# Fitting an antibody to a Chthoniobacter response regulator

A leucine just after a run of aspartates marks this site on a response regulator receiver protein from Chthoniobacter. The binder is an antibody Fv. All structures and binding outcomes here are computed, not measured.

Target: MHGLKIAVVDDDDLIREVICETVRQSLAGAIVADYVSARQVFHEVETGTVDLLITNCHMPDMDGPTLVRSLRKQKHALPIIMISGSDDARRLGEEAGIDRFVAKHLIHPDLEDSLHALLEKPRAVAH

Starting antibody: VH: QVQLQQPGAELVRPGASVKLSCKASGYMSAIGVNNWFKQRPDQGLEWIGRILIYFLKTHYNQKFKDKAILTVDRSSSTAYMQLSSLTSEDSAVYYCTRIVFIDGSDNYETYWGQGTSVTVSS VL: DVVMTQTPLSLPVSLGDQASISCRSSQTLSYDNGNIYFHWYLQKPGQSPKLLIYKVYTRASGVPDRFSGSGSGTDFTLKISRVEAEDLGVYFCSQSLGFVYTFGGGTKLEIK

Antibody residues are labelled HC (heavy chain) or LC (light chain) and numbered sequentially along each; unlabelled residues are the target's. The baseline is the best design so far.

## The loops around the acidic patch

Is it correct to say that HC D103P + LC N33V outperforms the starting design?

Result: Correct; it is predicted to bind better and becomes the baseline. HC Pro103 still rests against His105, without the aspartate's hydrogen bond. LC Val33 packs against Asp61, where asparagine touched Pro60 and bonded to Val36's backbone. Both bonds appear expendable, but neither replacement can be credited alone.

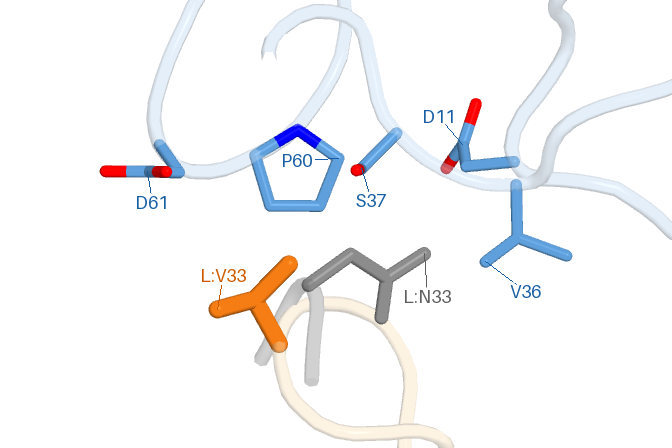
LC N33V near Val36, Pro60 and Asp61, with the old side chain gray, the new one orange and target residues blue. Dashes in these pictures mark polar contacts in a single prediction; the description keeps to bonds found in a majority of the models.

What's the verdict on LC G34E + LC F99N?

Result: Neutral; predicted binding is about the same. LC Glu34 leans on Pro60, which glycine only grazed. LC Asn99 keeps phenylalanine's Leu14 contact and hydrogen-bonds to Glu17 and the backbones of Asp13 and Leu14. The extra bonds may merely repay the cost of shedding water.

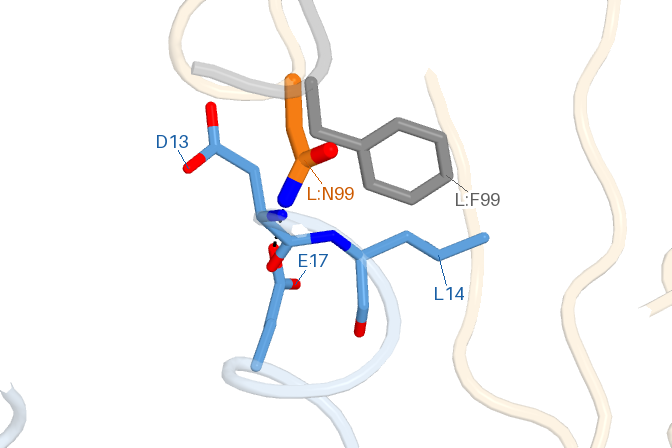
LC F99N beside Asp13, Leu14 and Glu17.

## The helix face

Does HC F55N gain or lose affinity?

Result: It loses a great deal of predicted affinity. In CDR-H2, HC Phe55 lies across Glu21, Thr22 and Gln25; asparagine offers only a hydrogen bond to Glu21. Neighbouring HC Tyr54 picks up Thr22 and Gln25 but loses its bond to His108. The lost packing at HC position 55 probably matters most.

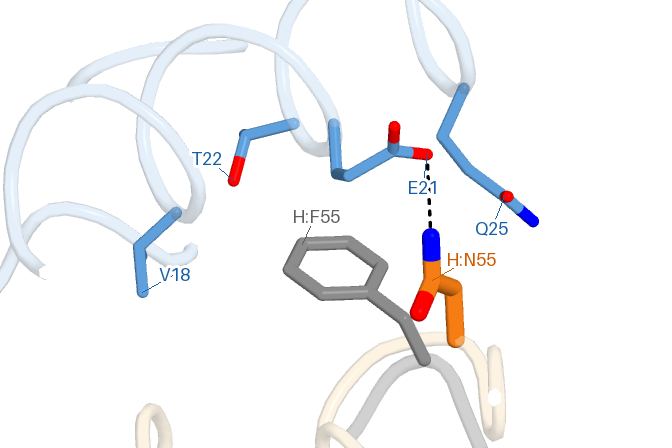
HC F55N against Glu21, Thr22 and Gln25.

## The Asp11 and Gly85 loops

Before I order HC S105G + LC N35Q, is it expected to hurt binding?

Result: No, it is essentially neutral in the model. HC Gly105 retains serine's backbone bond to Gly85, which needs no side chain. The longer LC Gln35 gives up asparagine's hydrogen bond to Asp11, suggesting that bond is dispensable.

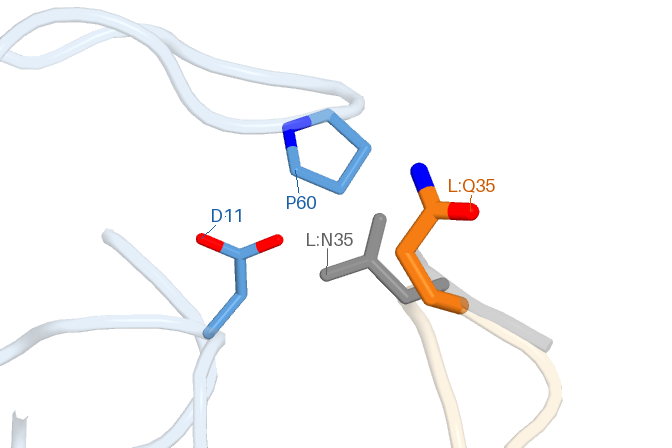
LC N35Q near Asp11 and Pro60.

Is it correct that HC D106H outperforms the baseline?

Result: Incorrect; predicted performance is on par. In CDR-H3, HC Asp106 forms a salt bridge with Lys104, bonds to Ser84 and Gly85's backbone, and touches Ser86. Histidine makes no lasting contact. Small light-chain gains at Asp11, Asp13 and Glu17 may compensate, or the polar network may contribute little.

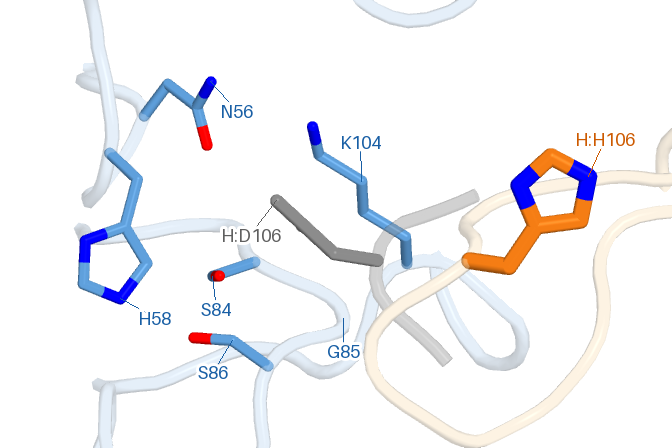
HC D106H near Ser84, Gly85, Ser86 and Lys104.

What's the verdict on HC G104Q?

Result: Unfavourable, with much weaker predicted binding. Both residues only brush Gly85, Asp87 and His105, so their contacts don't explain the drop. HC Tyr54 loses its His108 bond, but a likelier cause may be that CDR-H3 needs glycine's backbone freedom here.

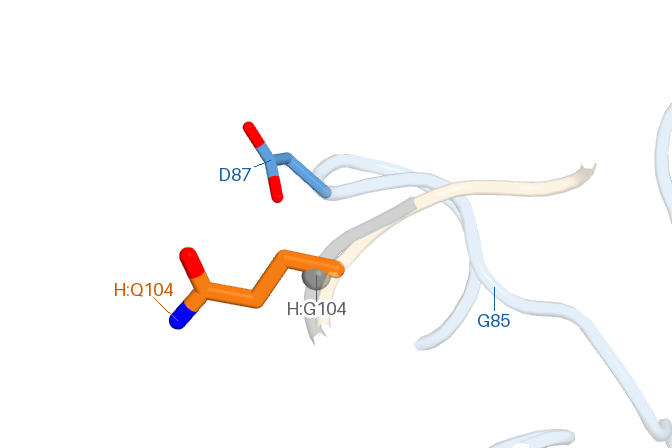
HC G104Q beside Gly85 and Asp87.

## Asp13 and the surrounding rim

Does LC Y31N + LC L97R gain or lose affinity?

Result: Neither; predicted affinity is conserved. LC Asn31 keeps tyrosine's bond to Asp13 and adds one to Asp11's backbone, but loses the ring's packing on Asp13 and Val36. LC Arg97, like leucine, scarcely reaches Asp13, so its charge forms no salt bridge.

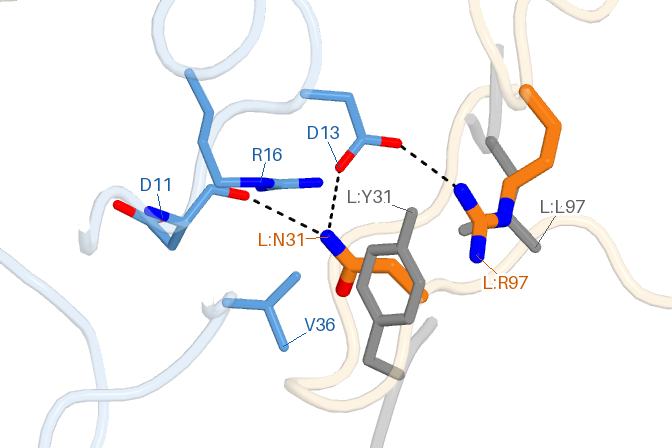
LC Y31N + LC L97R near Asp11, Asp13, Arg16 and Val36.

Before I order HC A30N + HC V33L + HC D106E + LC F99G, is it expected to hurt binding?

Result: No, it is predicted to help, and this variant becomes the baseline. HC Asn30 packs against His108 and bonds to its backbone, where alanine hardly reached. HC Leu33 keeps valine's contact with Leu14. HC Glu106 trades the Lys104 salt bridge and the bonds to Ser84 and Gly85 for bonds to Ser86 and contact with His58.

LC Gly99 retains the backbone bond to Asp13 but gives up Leu14, which HC Arg50 now touches. Removing the ring may let the loops settle differently around Leu14, though no single replacement can claim the gain.

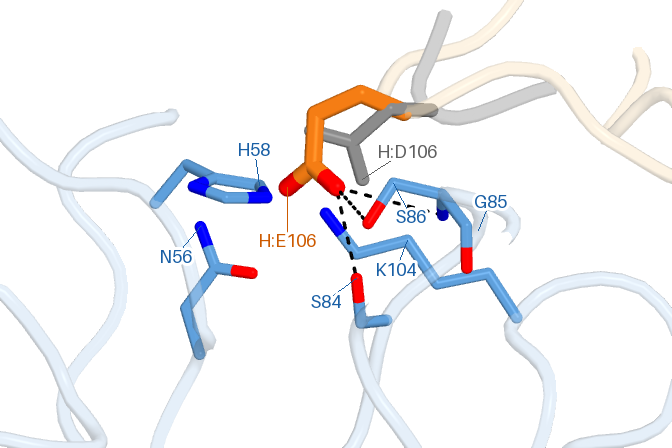
HC D106E near His58, Ser86 and Lys104.

Is it correct that HC Y27Q + LC Y31V outperforms the baseline?

Result: Incorrect; the two are on par in the model. HC Gln27 drops tyrosine's faint touch on His105, while LC Val31 keeps Val36 but releases Asp13. HC Asn30 also leaves His108, perhaps offset by HC Ile31 reaching His105 and Leu106. Neither tyrosine looks essential.

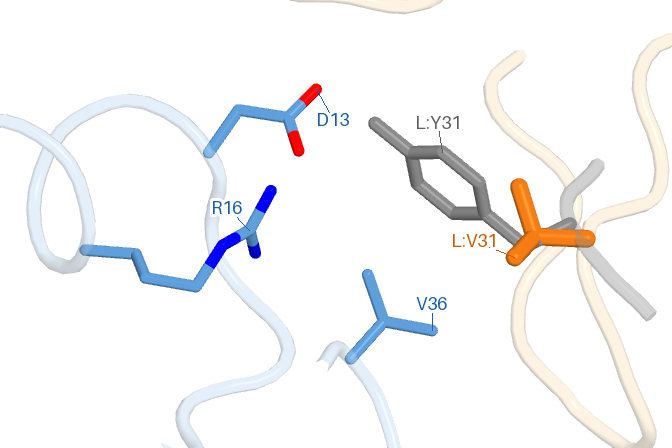
LC Y31V near Asp13, Arg16 and Val36.

## Glu21 and Gln25

What's the verdict on HC F55I?

Result: Neutral; predicted binding is essentially unchanged. Isoleucine loses Thr22 but still packs against Glu21 and Gln25, and its backbone bonds to Gln25. HC Tyr54 again loses its His108 bond, so that loss alone is unlikely to explain the earlier large drops.

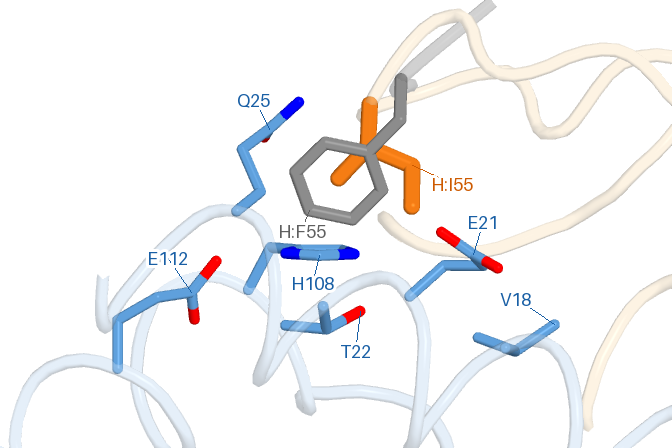
HC F55I near Glu21, Thr22 and Gln25.

Does HC F55T gain or lose affinity?

Result: It gains predicted affinity and becomes the baseline. Threonine also gives up Thr22 while holding Glu21 and Gln25, and HC Tyr54 gains a hydrogen bond to Glu112. Phenylalanine, isoleucine and threonine all supply the packing that asparagine lacked; threonine's compactness may additionally let the neighbouring tyrosine sit better.

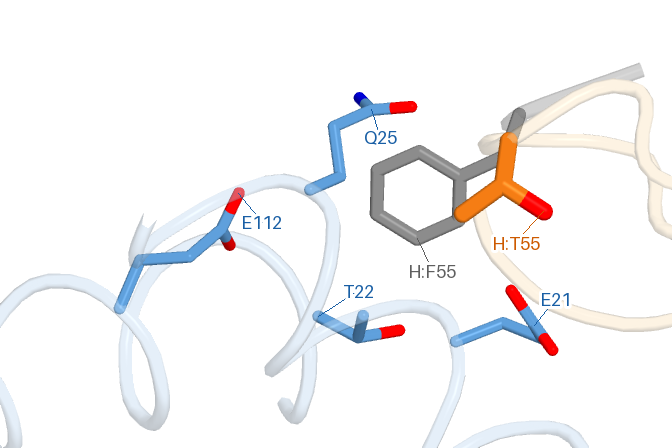
HC F55T near Glu21, Gln25 and Glu112.

## From Gly85 across to Leu14

Before I order HC S105N, is it expected to hurt binding?

Result: No, the predicted effect is neutral. Serine only skims Gly85 in this baseline; asparagine restores the backbone-to-backbone bond, and HC Glu106 regains His58. As with glycine earlier, side-chain identity here seems to matter little.

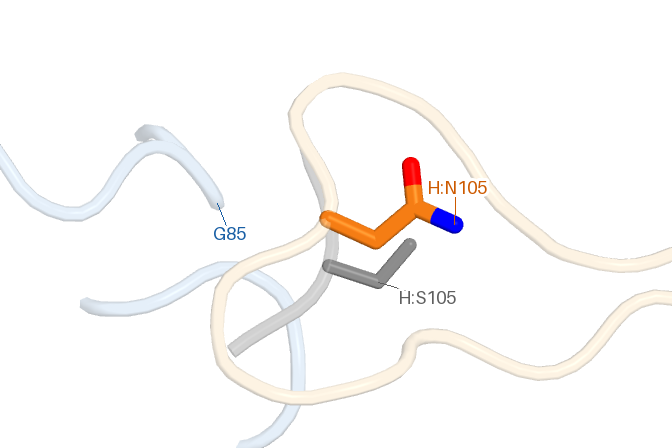
HC S105N beside Gly85.

Is it correct that HC Y54H + HC K57S outperforms the baseline?

Result: Incorrect; predicted performance is on par. HC His54 stays against His108 but exchanges tyrosine's bonds to His108 and Glu112 for one to Thr22. HC Ser57 keeps lysine's packing on Glu21 and adds a hydrogen bond. These polar exchanges plausibly balance out.

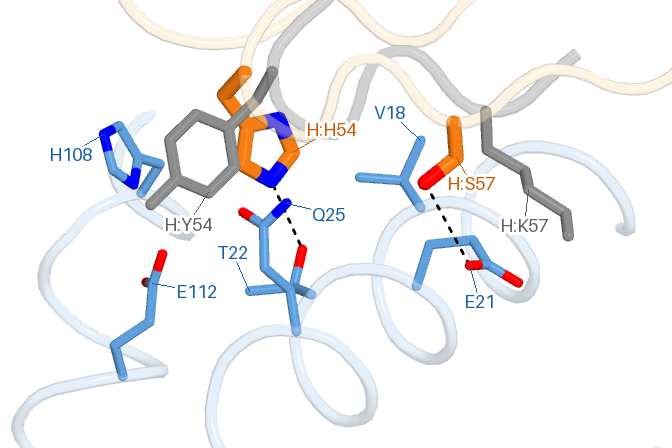
HC Y54H + HC K57S near Glu21, Thr22, His108 and Glu112.

What's the verdict on HC I99L?

Result: Neutral; modelled binding holds steady. Both isomers pack against Leu14 from CDR-H3, and other contacts stay the same. This nonpolar spot apparently accepts either branching pattern.

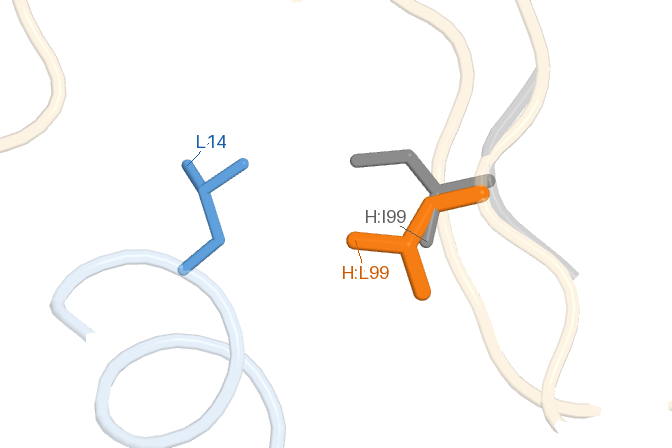
HC I99L against Leu14.

## What the target wants

The best design carries HC A30N + HC V33L + HC F55T + HC D103P + HC D106E + LC N33V + LC F99G. It is predicted to bind far better than the start, with a confidently modelled interface.

Final antibody: VH: QVQLQQPGAELVRPGASVKLSCKASGYMSNIGLNNWFKQRPDQGLEWIGRILIYTLKTHYNQKFKDKAILTVDRSSSTAYMQLSSLTSEDSAVYYCTRIVFIPGSENYETYWGQGTSVTVSS VL: DVVMTQTPLSLPVSLGDQASISCRSSQTLSYDVGNIYFHWYLQKPGQSPKLLIYKVYTRASGVPDRFSGSGSGTDFTLKISRVEAEDLGVYFCSQSLGGVYTFGGGTKLEIK

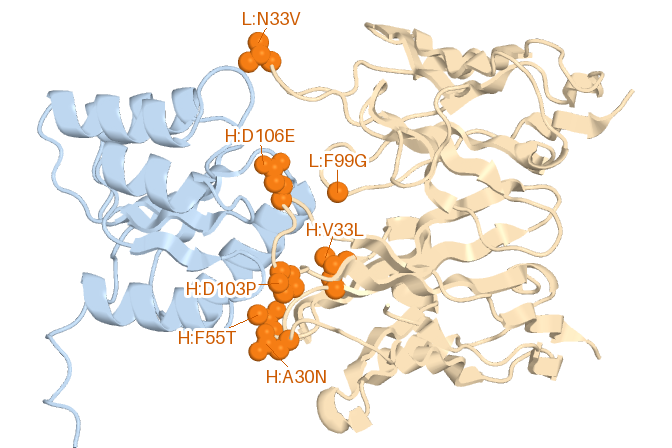
The final complex, target pale blue and binder pale orange, with changed side chains as orange spheres.

The predictions favor nonpolar cover for Leu14, Ile15 and Val18, supplied by HC Ile31, HC Leu33, HC Leu52, HC Ile99 and HC Phe101. Polar partners surround it: HC Arg50 pairs with Glu17, HC Tyr108 bonds to Asp12, and the backbones of LC Gly98 and LC Gly99 hold Asp13. Most of these positions were never varied alone, so their importance is inferred from contacts.

The clearest preferences are glycine at HC position 104 and a side chain that packs against Glu21 and Gln25 at HC position 55, with threonine the best tried. Avoid glutamine at the former and asparagine at the latter, and don't expect extra hydrogen bonds alone to improve predicted binding.